The target was a bacterial FHA domain-containing protein.

Target sequence: MSFVYCPECGFQNPESANYCSKCGALLVKDEGGAETTQTYTPEEITDEEGPLDDIAAEGPALVVRSGGGRAGEHFIPQGDRTTIGRSPDNDIFLDDVTVSRKHAVVLQSGGELRIEDLGSLNGTFVNRRRIDAATRLESGDEVQIGKYRLSFISK

Starting minibinder sequence: SRMERLLAEFTAAAKAYRSAVENSDRVPEEEIDYLLDDVSKAGHKIKKEARRLGDRRIVEAEERLFAELRARQFDPALRPEMARLMMEFIRFAQ

In silico complex, binder last:
């Protein structure tokens, strides 16, 4: 028999409990308790009725594949420059110690997107290769920034 | 010269990092991380200028330094060694 401790009050609860019996706090990391109620898995993120395909039908996007518990988030670069970094001032905010405050920038010109590393400690990688100059992004490219792995999608 | 100015900037950043490490019991982790980020930015500028000047010895030294810093970045016990490596780079580059 396994137990889980309430992160708010420390009370020991059965592993199967969804709520702390002492203080009422949600216990499981399955906020996906949604699974138990509504969610289908996967495809379901509303998606099905929304063919708001997250395909980049509306333009280029960077999609988080892993990192920070944020898989599935996406970002659409706006304008000529889109900054990426750990500082909240960035256009794409990746909150992790492996990401530099001003880590990289996506430059958009003439329908072409490039990514440039801004002197980060850990570097910026495209398709598992460290970049050292502004590098063109093509649909399907994988971008690594710190612990975040992103896919570039464009149509 | 521009390279001299960039080396002075790096030296200031490295000394600030070293001082923060020497006082780490009174300096927040976030501040030490920010100081390391400043060192990284300054090193990047030196590498770009060294490439422009065709000074491959400085480029390679900068690359070696940062490989060593990356290898040690997540172990606070290694921060004094990281500061020492920064100082060694400064002596080499001058």
């Amino acid at each position: 028999m396994s137990f889980v401790y309430c992160p708010e009050c420390g009370f020991q609860n059965p592993e199967s409990a969804n709520y702390c019996s002492k203080c009422g706090a949600l216990l499981v990391k399955d906020e996906g308790g949604a699974e138990t109620t509504q969610t289908y898995t996967p495809e379901e993120i509303t998606d099905e009725e929304g063919p708001l395909d997250d395909i980049a039908a509306e333009g280029p996007a960077l999609v988080v594949r892993s990192g920070g518990g944020r898989a599935g988030e996406h970002f659409i670069p706006q304008g000529d420059r889109t900054t990426i970094g750990r500082s909240p001032d960035n256009d794409i905010f990746l909150d992790d110690v492996t990401v530099s405050r001003k880590h990289a920038v996506v430059l958009q010109s003439g329908g072409e997107l490039r990514i440039e590393d801004l002197g980060s400690l850990n570097g910026t990688f495209v398709n598992r290769r460290r970049i050292d100059a502004a590098t063109r992004l093509e649909s399907g490219d994988e971008v690594q920034i710190g612990k975040y792995r992103l896919s570039f999608i464009s149509k | 010269s521009r390279m001299e100015r960039l080396l002075a900037e790096f030296t200031a950043a490295a000394k600030a990092y070293r001082s923060a490490v020497e006082n780490s019991d009174r300096v927040p982790e976030e501040e030490i991380d920010y100081l390391l980020d400043d060192v990284s930015k300054a090193g990047h500028k030196i590498k770009k200028e060294a490439r422009r000047l065709g000074d491959r010895r400085i480029v390679e030294a900068e690359e070696r330094l940062f490989a060593e810093l990356r290898a040690r970045q997540f172990d606070p016990a290694l921060r004094p060694e990281m500061a020492r490596l920064m100082m060694e780079f400064i002596r080499f580059a001058q």

All structures and effects on binding described here were computed rather than measured.

## Variant 1: D38Y

Binder D38, in helix 2, had no persistent contact with the target. Its mutation to tyrosine made the design far less likely to bind, by the model. No reliable complex was predicted, and the original contacts did not explain the loss. The starting design remained the current lead.

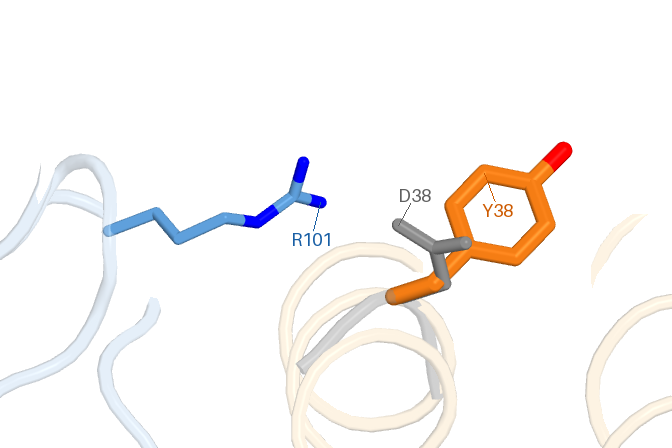
D38Y overlaid on the earlier pose near target R101, with the old side chain in gray, the new one in orange and the target residue in blue. Throughout, dashed lines are the polar contacts of just the one model drawn; a bond that most other predictions lack is treated as absent in the text.

## Variant 2: L69R

L69R replaced a helix 3 leucine that grazed target L121. The model judged binding far less likely. It could not place the variant with confidence, possibly because a long, charged side chain was poorly tolerated beside the target's leucine.

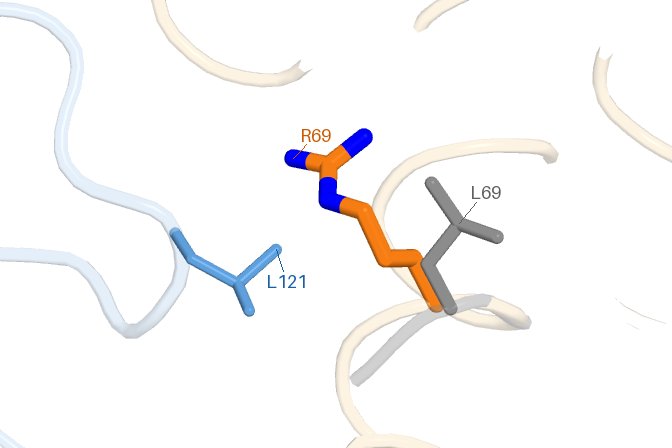
L69R overlaid on the earlier pose, with target L121.

## Variant 3: S40H

Binder S40, in helix 2, hydrogen-bonded to the backbone of target G119, S120 and L121 and rested against L121. With histidine there, predicted binding became far less likely. No dependable pose emerged, suggesting that the ring was too large for a site so close to the target backbone.

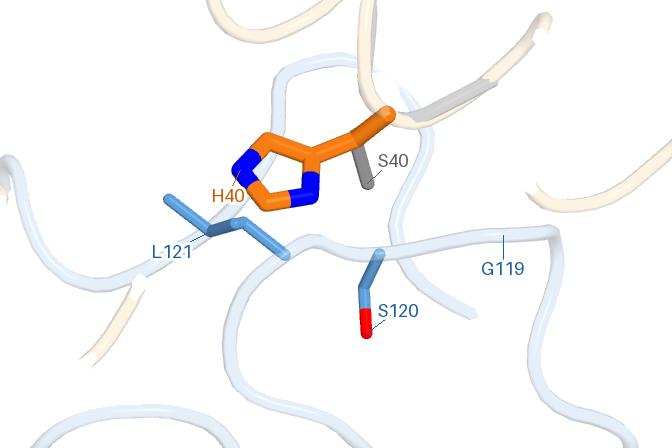
S40H overlaid on the earlier pose, with target G119, S120 and L121.

## Variant 4: F74G

F74G removed an aromatic side chain that reached from a binder loop to target V97 and T98. The variant was less likely to bind, by the model. Glycine kept no lasting target contact, so lost packing was a plausible cause, perhaps along with greater loop flexibility.

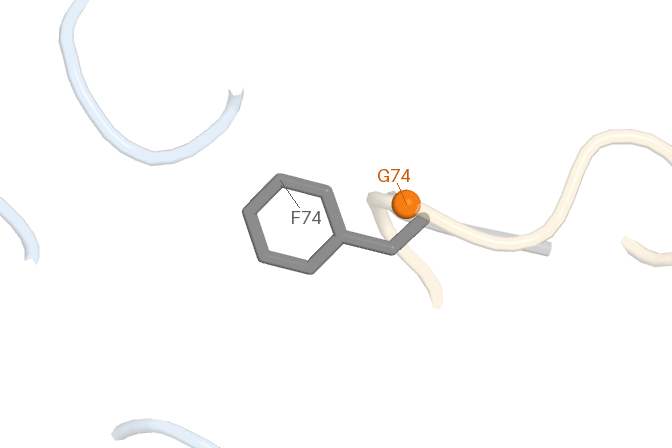
F74G, with the old binder overlaid on the new pose and no target residue near enough to draw.

## Variant 5: D37A, D38Y, R70M, F74N

Before these mutations, binder D37 formed a salt bridge with target R101, binder D38 had no stable partner, and binder F74 lay against target V97 and T98. Binder R70 hydrogen-bonded to the target L121 backbone, touched target L121 and N122, and sat near the like charge of target R130. The model rated the combination far less likely to bind and gave no trustworthy pose. D38Y alone had done likewise, leaving the other mutations' effects unknown.

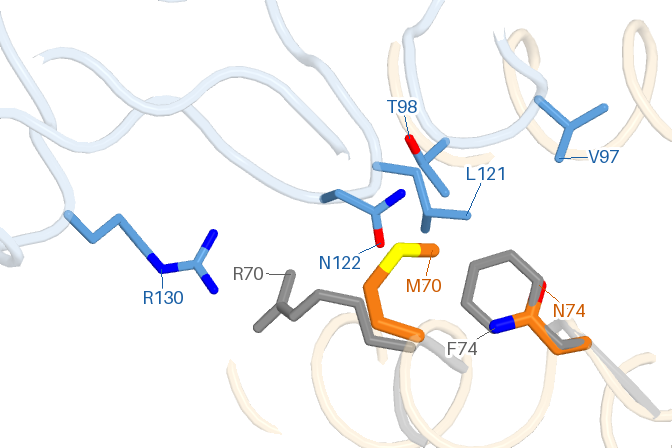
R70M and F74N overlaid on the earlier pose, with target V97, T98, L121, N122 and R130.

## Variant 6: K41Q, F66L, Q73M

Binder K41 hydrogen-bonded to the target K102 backbone. Binder F66 and Q73 both leaned on target L121, and Q73 also hydrogen-bonded to target N122. Mutating all three made binding less likely in the model.

Binder Q41 only brushed target K102, L118 and G119. Binder L66 scarcely reached target L121, while M73 kept that packing without the hydrogen bond. These losses apparently outweighed new contacts from binder D37 to target R86 and S100, although no single mutation could be blamed.

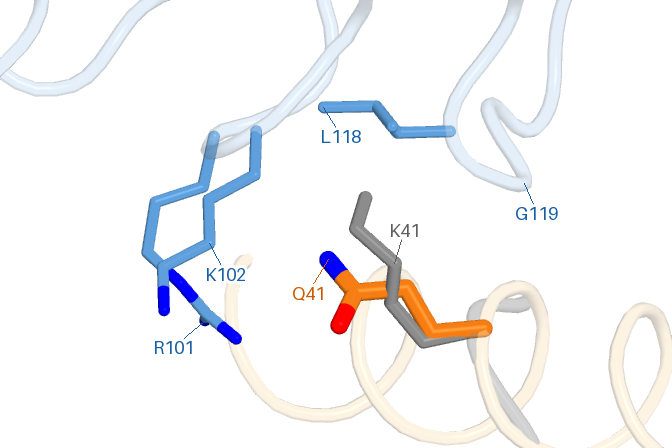
K41Q, with the old binder overlaid on the new pose beside target R101, K102, L118 and G119.

## Variant 7: Y34Q, L36I, D38L, Q73K

Binder Y34 lay against target R101, and binder L36 and Q73 against target L121. Q73 also hydrogen-bonded to target N122, whereas binder D38 had no regular contact. By the model, the mutated design was far less likely to bind. Its placement was too uncertain to trace the loss to any contact.

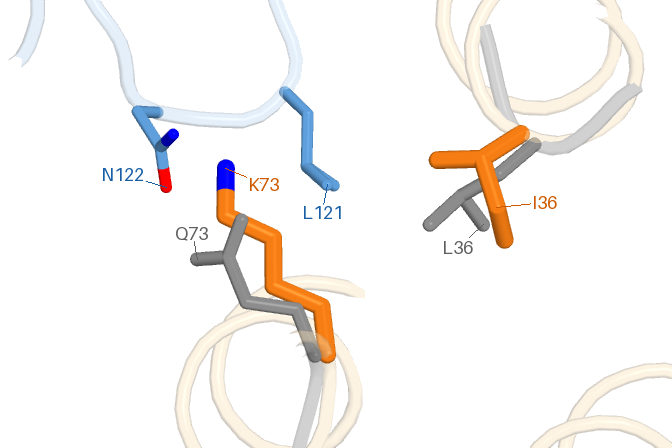
Q73K and L36I overlaid on the earlier pose, with target L121 and N122.

## Variant 8: R51A

R51A removed a helix 2 arginine that formed a salt bridge with target D132. The modelled likelihood of binding was essentially unchanged. Alanine made no sustained contact and the pose shifted, suggesting that the bridge was dispensable. The mutation was not retained.

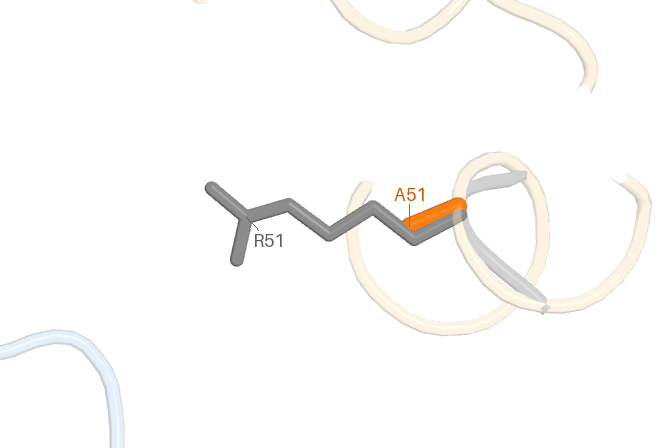
R51A, with the old binder overlaid on the new pose and no target residue near enough to draw.

## Variant 9: D33S

Binder D33, in helix 2, formed a salt bridge with target R86. Serine at this position made the design more likely to bind, by the model. Binder S33 hydrogen-bonded to R86 instead, and binder D37 gained packing against target S100. The smaller polar residue may have let the helix settle more favorably. This variant became the current lead.

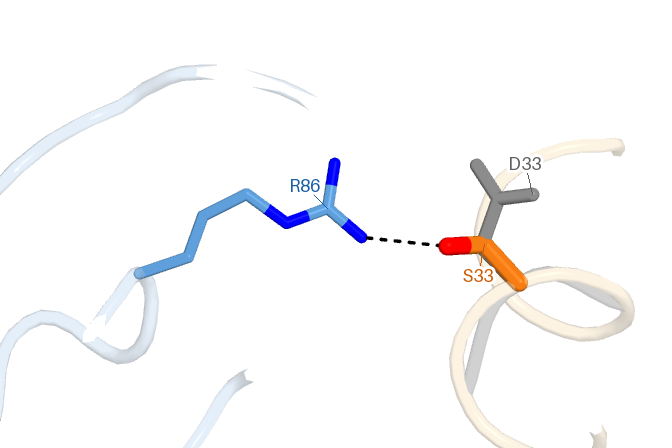
D33S, with the old binder overlaid on the new pose beside target R86.

## Variant 10: D37S

In the current lead, binder D37 sat against target S100 and R101 and hydrogen-bonded to the R101 backbone. The model found D37S far less likely to bind. Serine preserved the hydrogen bond but not the packing, and binder K41 lost its contacts with target K102 and L118. Aspartate's reach and charge probably helped organize this basic region.

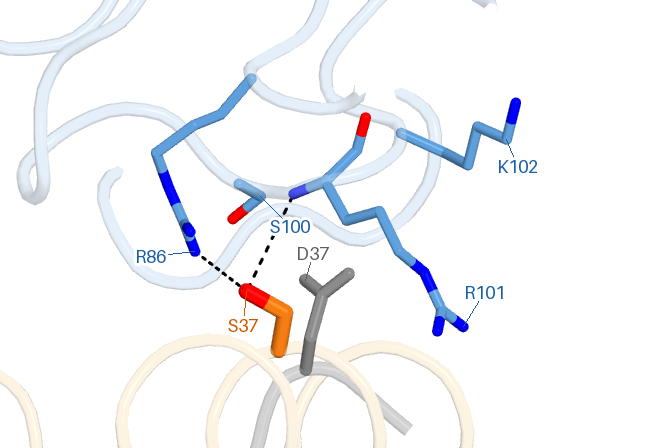
D37S, with target R86, S100, R101 and K102.

## Variant 11: E30Q, Y34F, K41R

Binder E30 had no consistent partner, and binder Y34 rested on target R101. Binder K41 touched target K102 and hydrogen-bonded to the backbone of target K102 and L118. The mutations left the design about as likely to bind in the model, and were not kept.

Binder Q30 remained unengaged, binder F34 packed against target R86 and R101, and binder R41 gave up the lysine's contacts and lay near the like charge of target R101. Gains and losses may have cancelled.

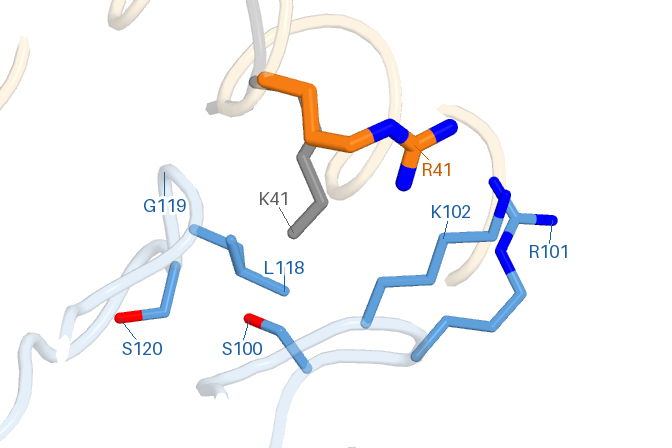
K41R, with target S100 to K102 and L118 to S120.

## Variant 12: Q73L

Q73L replaced the helix 3 glutamine that touched target L121 and hydrogen-bonded to target N122. Binding became far less likely, according to the model. Leucine still met L121 but could not form the hydrogen bond, and binder K41 lost its packing against target K102. As with Q73M in variant 6, the result was consistent with a need for the polar amide.

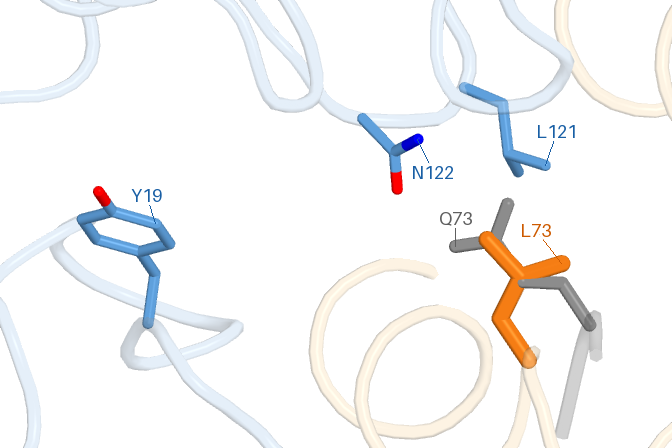
Q73L, with target Y19, L121 and N122.

## Variant 13: S40A, K47R, F66K

Binder S40 hydrogen-bonded to the target backbone from G119 to L121 and, like binder F66, packed against L121. Binder K47 had no enduring contact. The model rated the triple mutant more likely to bind, and it became the current lead, retaining D33S.

Binder A40 and K66 both lay against target L121, while binder R47 stayed free. Binder Y34 gained packing with target R86 and a backbone hydrogen bond to target R101. Binder K41 lost its packing with target K102, and binder R51 its bridge to target D132. Taken with S40H, this suggested that small size mattered more than hydrogen bonding at position 40, though the gain could not be assigned to one mutation.

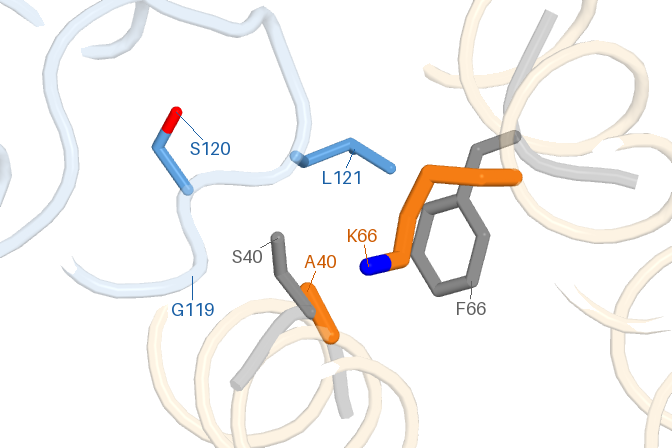
S40A and F66K, with target G119, S120 and L121.

## Variant 14: S19D, E30I, Y34D, H44T

Binder S19, in helix 1, and E30 had no stable target partners. Binder Y34 packed against target R86 and R101, with a backbone hydrogen bond to the latter, and binder H44 touched target G119. Together the mutations made binding more likely, by the model, and all were carried into the current lead.

Binder I30 now rested on target R86 and V97. Binder D34 formed salt bridges with both target arginines, and binder T44 still met target G119. Binder S33 gained contacts with target V97, and binder K41 exchanged its hydrogen bond to target L118 for packing. Binder K66 and R70 lost packing against target L121 and N122, respectively. Better charge matching and added nonpolar contact were plausible causes, but neither was isolated.

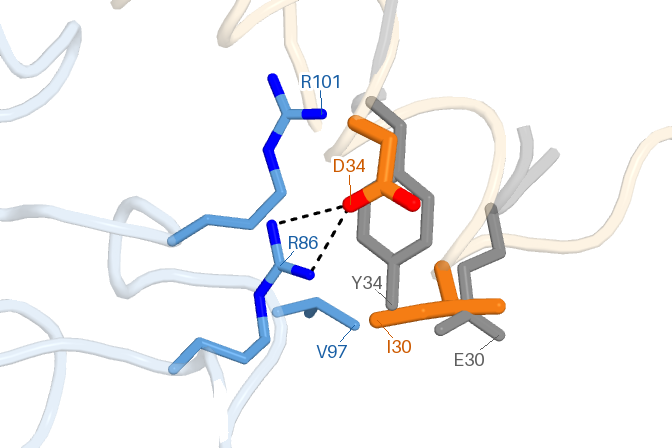
Y34D and E30I, with target R86, V97 and R101.

## Variant 15: D34Y, K41E, K66F

Binder D34 bridged target R86 and R101, while binder K66 only skimmed target G119 to L121. Binder K41 hydrogen-bonded to target S100 and the K102 backbone and lay against target L118 and G119. With all three mutated, the design was far less likely to bind in the model, and the current lead stood.

Binder Y34 kept only packing with target R101, and binder I30 and S33 lost contacts with target R86 and V97, respectively. Binder E41 formed a salt bridge with target K102 and a backbone-to-backbone hydrogen bond with target G119, and binder F66 and Q73 packed against target L121. Losing the D34 bridges may have outweighed these additions, but K41E could also have contributed.

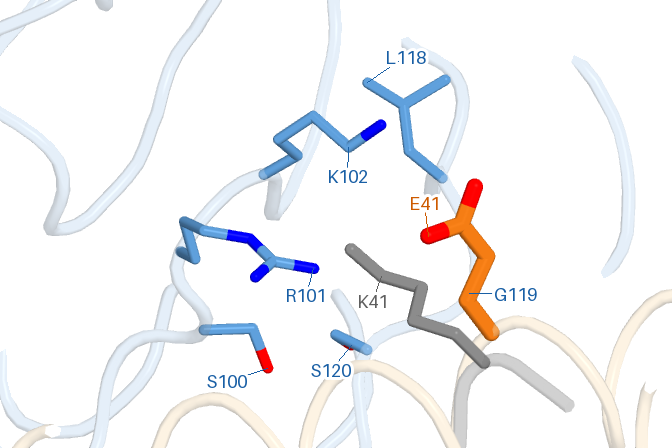
K41E, with target S100 to K102 and L118 to S120.

## Final design and target preferences

Variant 14 was the best design overall, carrying S19D, E30I, D33S, Y34D, S40A, H44T, K47R and F66K. By the model, it was far more likely to bind than the start, and its interface was predicted with confidence.

Final sequence: SRMERLLAEFTAAAKAYRDAVENSDRVPEIEISDLLDDVAKAGTKIRKEARRLGDRRIVEAEERLKAELRARQFDPALRPEMARLMMEFIRFAQ

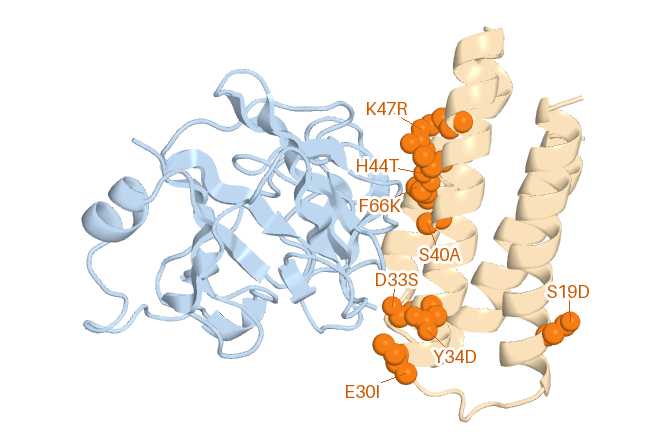
The final complex, with the target in pale blue, the binder in pale orange and side chains differing from the start as orange spheres.

The predictions favored an acidic face on binder helix 2, with D34, D37 and D38 pairing with target R101 and D34 also reaching target R86. Beside these, a small polar residue at binder position 33 and a nonpolar one at 30 suited target R86 and V97, while binder K41 spanned the target loops containing S100 and G119.

Target L121 was met by binder L36, A40, L69 and R70. Glutamine was favored at binder position 73 for its hydrogen bond to target N122, and a bulky side chain at 74 for packing against target T98. Binder A67, E68 and A71 covered target F11 but were never varied.

The predictions disfavored histidine's bulk at binder position 40, arginine at 69 and tyrosine at 38, as well as shortening D37, removing the F74 ring or making Q73 nonpolar.